Tuning an antibody against a DUF2325 domain

The target is a DUF2325 domain-containing protein from Nitrospinota, and the sequence used may be just one domain of it.

Target sequence: MSVAIIGGLDRLKRSYERECRNRGFDARVFSQRIPNMARRMDGVNRILIFTGTVAHPMVTEAVRVAKENNIPVDRCHSSSISALKRCLSGLI

The binder is an antibody Fv, with both variable domains numbered sequentially rather than by an antibody scheme.

Starting design: VH: QVQLLQGGAGLLKPSETLSLTCAVYGGSLDDYFWSWIRQPPGKGLEWIGEIFGGEVTDYNPSLESRISISVDTSKNQVFLRVRFVTAADTAVYFCSGIMYDGPYGIKVDIWGQGTMVTVSS VL: DIVMTQSPLSLPVTPGEPASISCRSSQSLVDNNGINYLVWYLQKPGQAPHLLIYLASNRFSGVPGRFSGSGSGTDFTLKISRVEVEDVGVYYCMQLLQGPLTFGQGTKLEIK

Co-folded model of the target and the binder:
């Protein structure tokens, strides 16, 4: 199962990836907006948005991708590792 | 041109639930960040929270346990609920919408007229 | 939370003269792409706020050319080159970088 993580802290990017991998998720982390973000989300099964640490343009693009591809969107207000653990536990 | 018209009860007793509506005319609810902002009499602005795409919400942590923001697409309305109100919730409440024009532009920024809410002491 | 601090809080001005309002954030509002997530609003007496400047320096549609915004990172300025009577009200900066979205305290511009 693949998940796009939208937002969060740059310094935690590798930690987000590791925590997802430990739970059987293949994570793609977008802590800041980059060109062609939509194409980099090709094939993801879920989108998880760190709503407290995300810029509006990133939310707009993530929701557009989700609607176009019928991908579930989940929210996690805090971007700490313990918050991610709780949010990932709810995805299955 | 998009227009916002606010409604809801303006006088509440402590512990009641505040329910406010924001009717959207001349546009779809999609593609806007719909926000609620409040302003106590004679004071500054406080962001309450927002909703995008009818489902992506973010709330001010100071209020998170008591609030919800939702939409009704059939009525083209945005809602705010605030549970267990106290006198500290007395304020003018605004709804607001922002539509971006790409990652670096704002196409629309529109505000409702405001609703005065008074919570008796 | 990102704290936004405005100065001055009260700004009496003679029509035709310039005005300048400072806004400082408790942390940087610029992203890796050089975008500053700072906006300026004006709330005229008895009205809802309306947008003047977005992303630090872009004038919103319909806003007179006498308004300009500048700054980056943590320090931002709104300037009015020649104040008009219709410019009276309370000016707010607001950050859009992360939640909770936060406003400055407001600067009340009045005609002296």

The site spans the target's helix from His56 to Lys67, loops around Arg33 and Gly52, and strands carrying Ile49, Val73 and Arg75. Every structure here, and every gain, loss or neutral effect, is a computational estimate rather than a measurement. Each variant is built on and compared with the template, the best design so far.

What comes of heavy-chain leucine in place of Val56, in CDR-H2, together with glutamine in place of Gly105, in CDR-H3? Predicted affinity increases, and both mutations enter the template. Valine rests against target Ile49, whereas the longer leucine brushes Ile49, Val59, Val63, Val73 and Arg75. That mostly nonpolar patch plausibly suits it. Position 105 makes no lasting target contact before or after, but neither mutation can be credited alone.

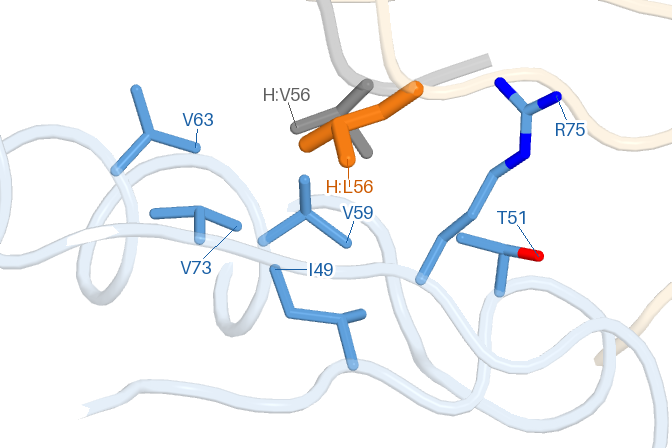
Heavy-chain leucine in place of Val56 near target Ile49, Val59, Val63 and Val73, with the old side chain gray, the new one orange and target residues blue. The close-ups each come from a single predicted structure, whose polar contacts are dashed; only those that persist from model to model count as bonds in the text.

How does light-chain leucine in place of Tyr37, in CDR-L1, fare? It underperforms in silico. The tyrosine lies against target Ala55 and Pro57, and with leucine the complex cannot be placed reliably. Leucine may give up the ring's contacts without offering anything in exchange.

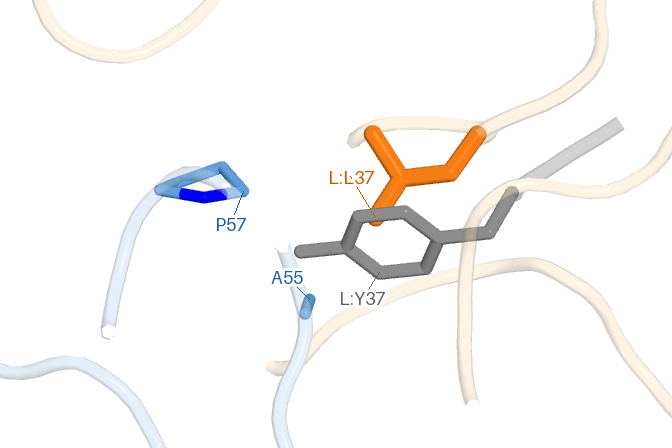
Light-chain leucine in place of Tyr37, with target Ala55 and Pro57.

What about heavy-chain serine in place of Tyr100, in CDR-H3? The antibody is far less likely to bind, by the model. Tyrosine both presses against target His56 and hydrogen-bonds to it, while the serine variant has no dependable pose. Serine keeps a hydroxyl but presumably lacks the reach and surface to do either job.

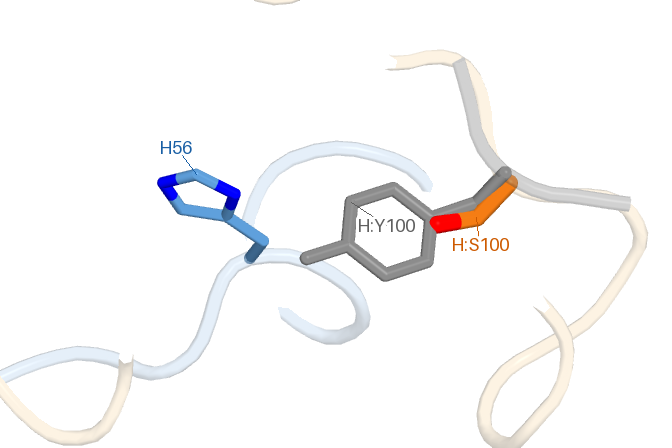
Heavy-chain serine in place of Tyr100, with target His56.

What follows from heavy-chain leucine in place of Phe33, in CDR-H1, plus light-chain isoleucine in place of Leu101, in CDR-L3? The predicted effect is strongly negative, and the binding mode becomes uncertain. Phe33 covers target His56, Val59 and Thr60, whereas Leu101 only grazes His56. The lost ring is the likelier cause, though the pairing prevents a firm assignment.

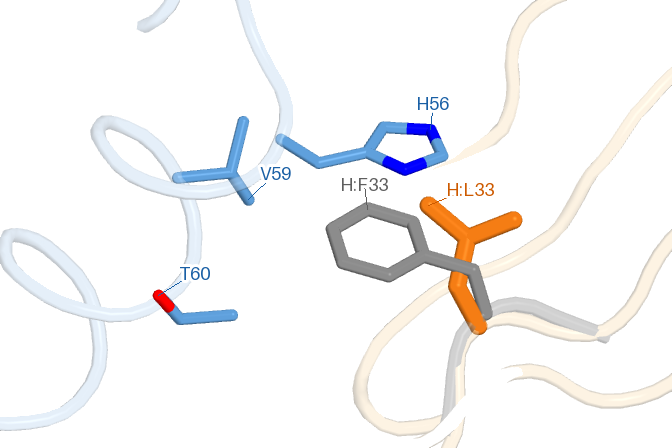
Heavy-chain leucine in place of Phe33, laid onto the earlier pose, with target His56, Val59 and Thr60.

And heavy-chain glutamine in place of Phe33, with light-chain leucine in place of Tyr37? Predicted affinity decreases sharply, with no trustworthy pose. Both aromatic rings are removed, one from target His56, Val59 and Thr60 and the other from Ala55 and Pro57. The light-chain mutation alone costs less, which suggests that polar glutamine is a poor stand-in for phenylalanine.

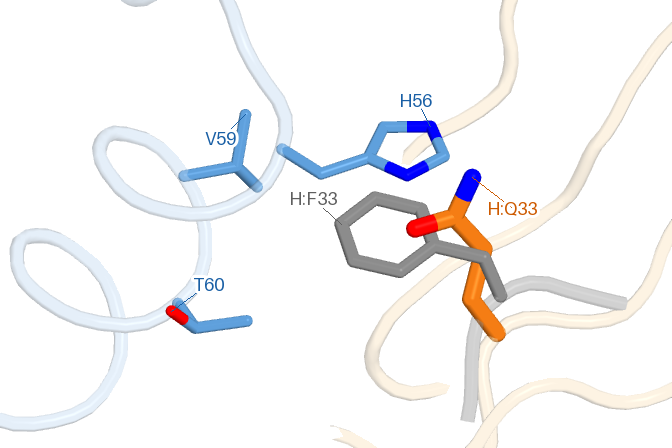
Heavy-chain glutamine in place of Phe33, laid onto the earlier pose, with target His56, Val59 and Thr60.

What does heavy-chain methionine in place of Pro103, in CDR-H3, do? It outperforms in silico and joins the template. Proline sits against target Arg33, while methionine lightly touches both Arg33 and Pro57. A longer side chain or a freer backbone may help the loop settle, but such faint contacts do not clearly explain the gain.

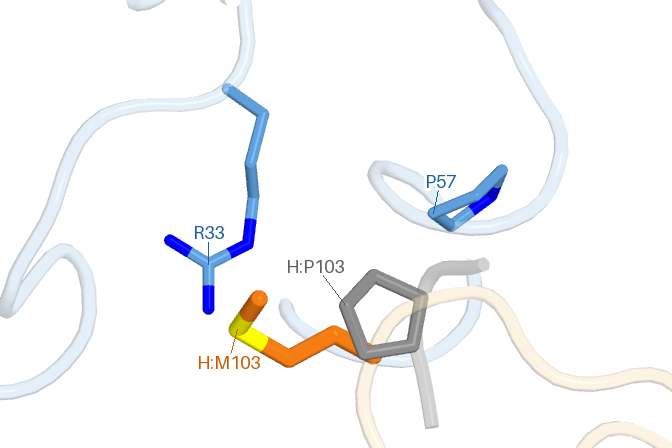
Heavy-chain methionine in place of Pro103, with target Arg33 and Pro57.

How does the model treat light-chain histidine in place of Gly99, in CDR-L3? Predicted affinity decreases. Histidine keeps glycine's backbone hydrogen bond with target Gly52, leans on that residue and adds a bond to the Thr51 backbone. Heavy-chain Asp58 also gains a bond to target His77. However, heavy-chain Thr57 loses its backbone bond to Thr51, heavy-chain Phe33 leaves Thr60, and light-chain Tyr37 leaves Pro57. The added bulk seems to unsettle the surrounding fit.

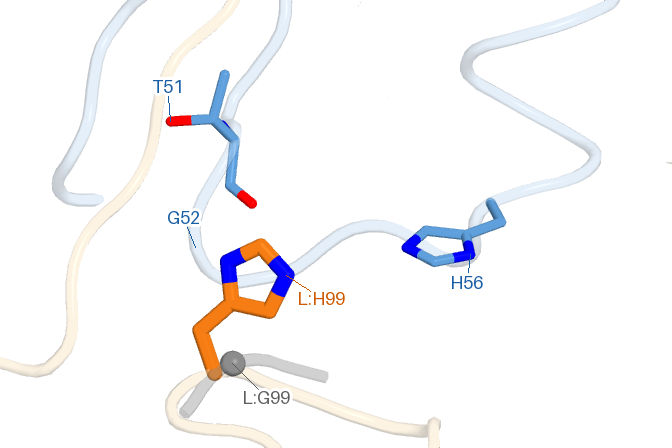
Light-chain histidine in place of Gly99, with target Thr51, Gly52 and His56.

What is the effect of heavy-chain arginine in place of Phe33? By the model, this variant is much less likely to bind, and no clear pose emerges. A flexible, charged side chain probably cannot reproduce the ring's fit over target His56, Val59 and Thr60. Because the mutation is made alone, it points directly to position 33.

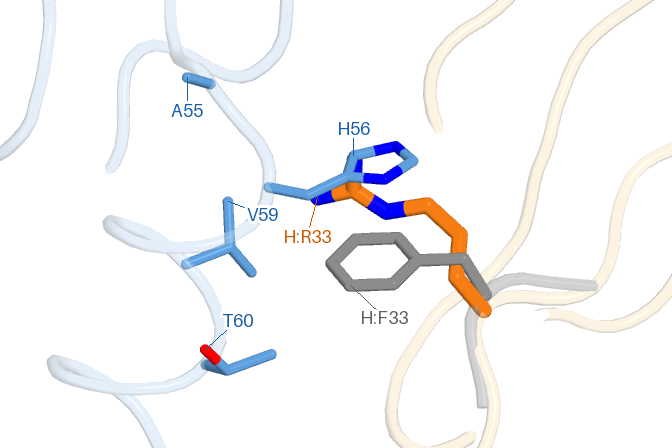
Heavy-chain arginine in place of Phe33, laid onto the earlier pose, with target Ala55, His56, Val59 and Thr60.

What happens with heavy-chain threonine in place of Glu50, in CDR-H2? Predicted affinity falls steeply. Glutamate lies against target His56 and hydrogen-bonds to it, and without it the model cannot settle on a complex. Threonine is shorter and uncharged, so it likely leaves the histidine without a well-placed partner.

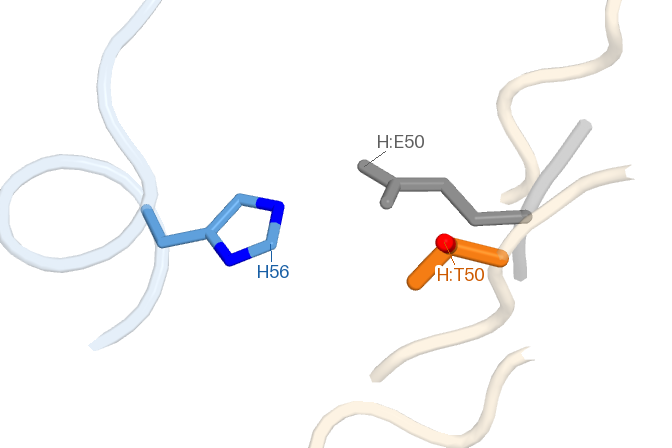
Heavy-chain threonine in place of Glu50, with target His56.

How about light-chain serine in place of Gly99? The predicted effect is negative. Serine preserves the backbone bond with target Gly52 and adds some packing there, but heavy-chain Thr57 again loses its backbone bond to target Thr51. Since histidine does the same, even a small side chain may crowd this close approach of two backbones.

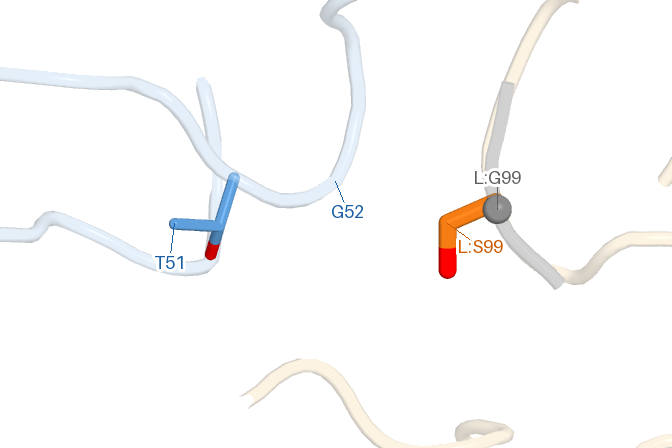
Light-chain serine in place of Gly99, with target Thr51 and Gly52.

Where does heavy-chain isoleucine in place of Thr57, in CDR-H2, leave the design? It underperforms the template in silico. Threonine hydrogen-bonds to target Arg75 and, through the backbone, to Thr51. Isoleucine trades both for a backbone bond to His77, and heavy-chain Glu50 stops packing against target His56. The two side chains share a branched shape, so the missing hydroxyl may be what matters.

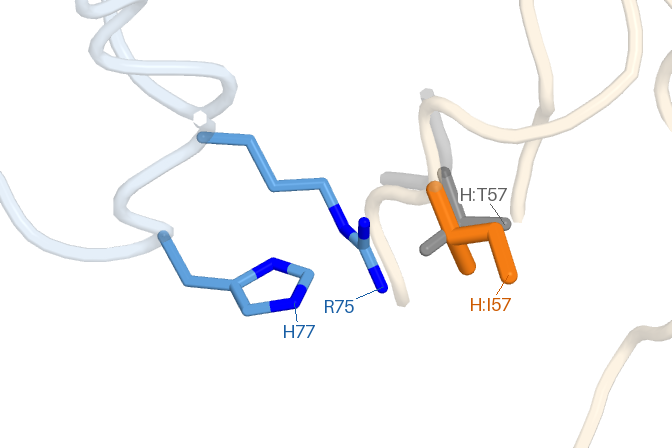
Heavy-chain isoleucine in place of Thr57, with target Arg75 and His77.

What results from heavy-chain tyrosine in place of Glu55, in CDR-H2? The antibody is more likely to bind, by the model, and the mutation is kept. Glutamate's contact is a backbone hydrogen bond to target Arg75, with no salt bridge. Tyrosine instead rests on Val73, a nonpolar surface that plausibly suits a ring better than a charge. Heavy-chain Glu64 also gains a hydrogen bond and packing with target His77, which may contribute.

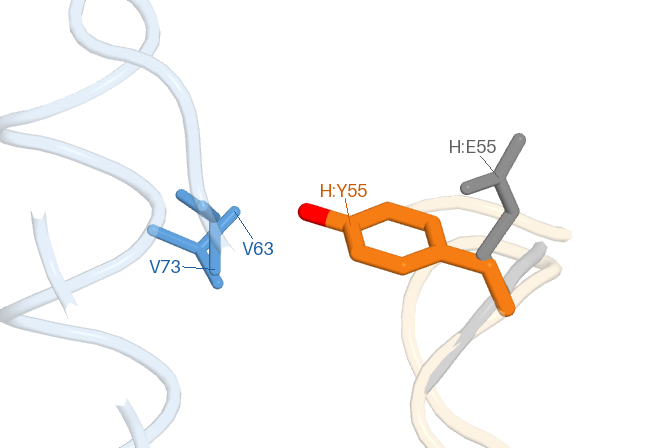
Heavy-chain tyrosine in place of Glu55, with target Val63 and Val73.

How do heavy-chain phenylalanine in place of Tyr104, in CDR-H3, and light-chain isoleucine in place of Leu96, in CDR-L3, do together? Predicted affinity decreases. Phenylalanine keeps tyrosine's contact with target Pro57 and adds Arg33, while isoleucine, like leucine, just skims Ala55. Heavy-chain Tyr100 gains Pro57, and heavy-chain Phe33 loses Thr60. These shifts do not explain the decline, and neither mutation can be singled out.

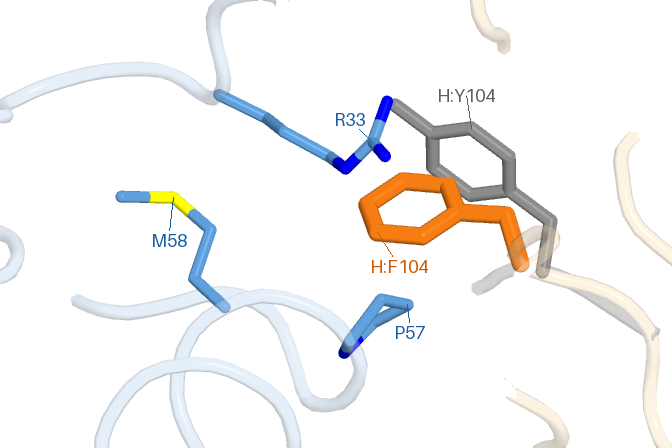
Heavy-chain phenylalanine in place of Tyr104, with target Arg33, Pro57 and Met58.

What does the model make of heavy-chain valine in place of Phe52, in CDR-H2? The variant underperforms badly in silico and has no reliable pose. Phenylalanine spans target Val59, Thr60 and Val63 along the helix. Valine is also hydrophobic, but probably too small to cover that stretch.

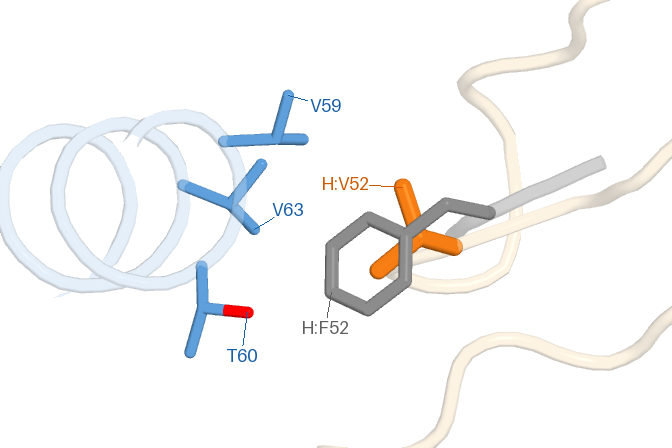
Heavy-chain valine in place of Phe52, with target Val59, Thr60 and Val63.

And heavy-chain aspartate in place of Leu56? The predicted effect is strongly negative, and the complex is no longer well defined. In the template, leucine nestles against target Ile49. Valine and leucine both fit this largely nonpolar spot, whereas a carboxylate would likely pay heavily for shedding its water, even with Arg75 nearby.

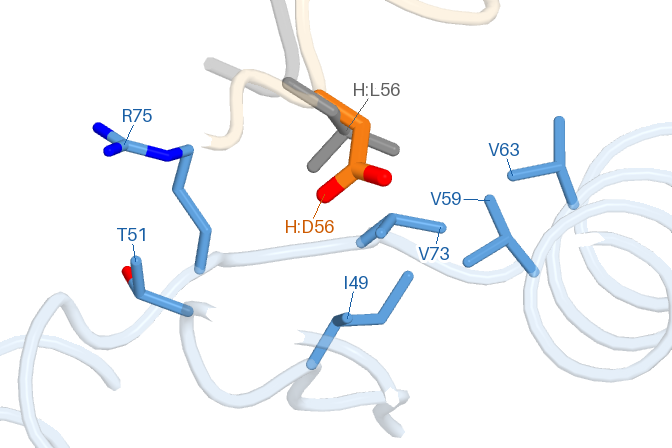
Heavy-chain aspartate in place of Leu56, with target Ile49, Val59, Val63, Val73 and Arg75.

What comes of heavy-chain aspartate in place of Val108, in CDR-H3, with light-chain serine in place of Asn32, in CDR-L1? Predicted affinity drops a long way. Asparagine packs against target Gln32 and makes side-chain and backbone hydrogen bonds to it, while serine retains only side-chain bonding. Heavy-chain Glu64 loses target His77 and heavy-chain Phe33 loses Thr60, although heavy-chain Tyr100 gains Pro57. Position 108 has no stable target contact in either form, but a charge there could disturb the loop, so either mutation may be responsible.

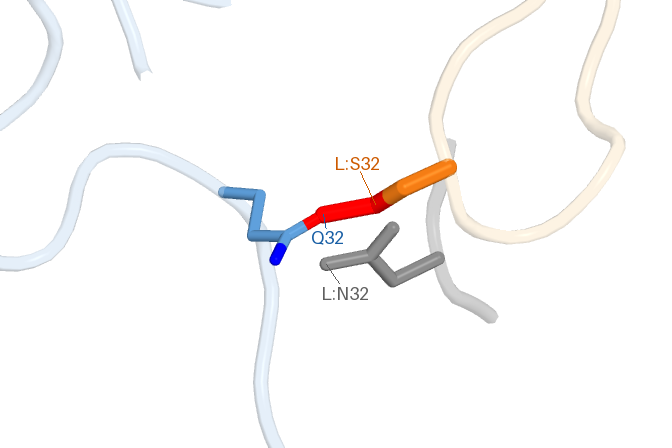
Light-chain serine in place of Asn32, with target Gln32.

What about heavy-chain proline in place of Tyr100? The model finds this variant far less likely to bind and cannot position it with confidence. Like serine, proline removes the ring and long-reaching hydroxyl that engage target His56, which probably accounts for both results. It may also distort the loop.

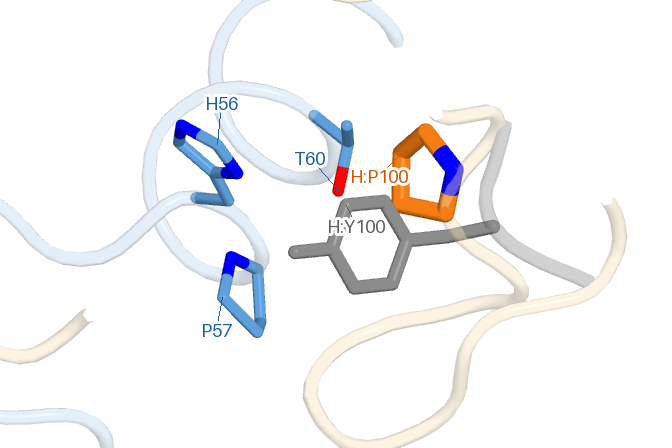
Heavy-chain proline in place of Tyr100, laid onto the earlier pose, with target His56, Pro57 and Thr60.

How does light-chain aspartate in place of Tyr37 fare? Predicted affinity increases, and the variant becomes the template. Packing on target Ala55 and Pro57 gives way to a salt bridge with Arg33. Heavy-chain Met103 gains a backbone bond to Arg33 and packs on target Met37, while heavy-chain Tyr100 reaches Pro57. These gains appear to outweigh the loss of heavy-chain Phe33's contact with Thr60, Thr57's backbone bond to Thr51 and Glu64's packing on His77. Unlike leucine, aspartate offers a charge pair in exchange for the ring.

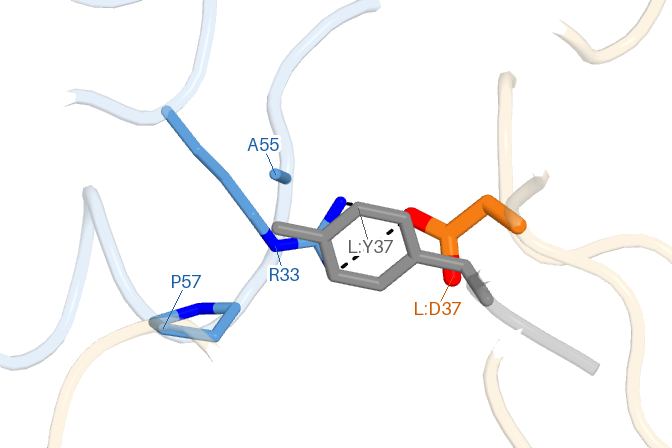
Light-chain aspartate in place of Tyr37, with target Arg33, Ala55 and Pro57.

This last variant is the best overall. It far outperforms the starting design in silico, and its interface is predicted with confidence. It carries heavy-chain Tyr55, Leu56, Met103 and Gln105, and light-chain Asp37.

Final design: VH: QVQLLQGGAGLLKPSETLSLTCAVYGGSLDDYFWSWIRQPPGKGLEWIGEIFGGYLTDYNPSLESRISISVDTSKNQVFLRVRFVTAADTAVYFCSGIMYDGMYQIKVDIWGQGTMVTVSS VL: DIVMTQSPLSLPVTPGEPASISCRSSQSLVDNNGINDLVWYLQKPGQAPHLLIYLASNRFSGVPGRFSGSGSGTDFTLKISRVEVEDVGVYYCMQLLQGPLTFGQGTKLEIK

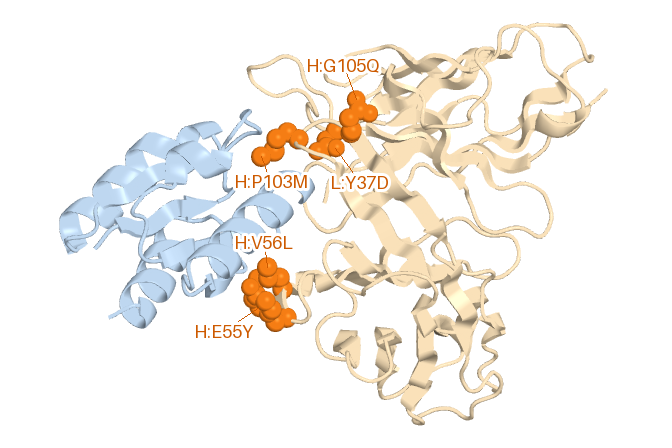
The final complex, with the target pale blue, the binder pale orange and side chains that differ from the start as orange spheres.

For this target, the predictions favor a core built around His56 and its helix. Heavy-chain Glu50 and Tyr100 supply hydrogen bonds and packing to the histidine, and the rings of heavy-chain Phe33 and Phe52 cover it and the neighboring Val59, Thr60 and Val63. Beside that core, they favor a nonpolar side chain at heavy-chain 56, tyrosine at heavy-chain 55 against target Val73, and heavy-chain Thr57 bonded to target Arg75.

Around target Arg33, they favor an acidic partner at light-chain 37 and the long, flexible heavy-chain Met103, which ends up against target Arg33, Met37, Pro57, Met58 and Glu61. Light-chain 99 does best as glycine, backbone to backbone with target Gly52. Light-chain Asn32 at target Gln32 is worth keeping, though it is never changed alone, and the salt bridge from heavy-chain Asp30 to target Lys67 persists untested.

The predictions argue against shrinking or replacing the core aromatics, shortening heavy-chain Glu50, placing an acid against the Ile49 patch, removing the hydroxyl of heavy-chain Thr57, or adding a side chain at light-chain 99.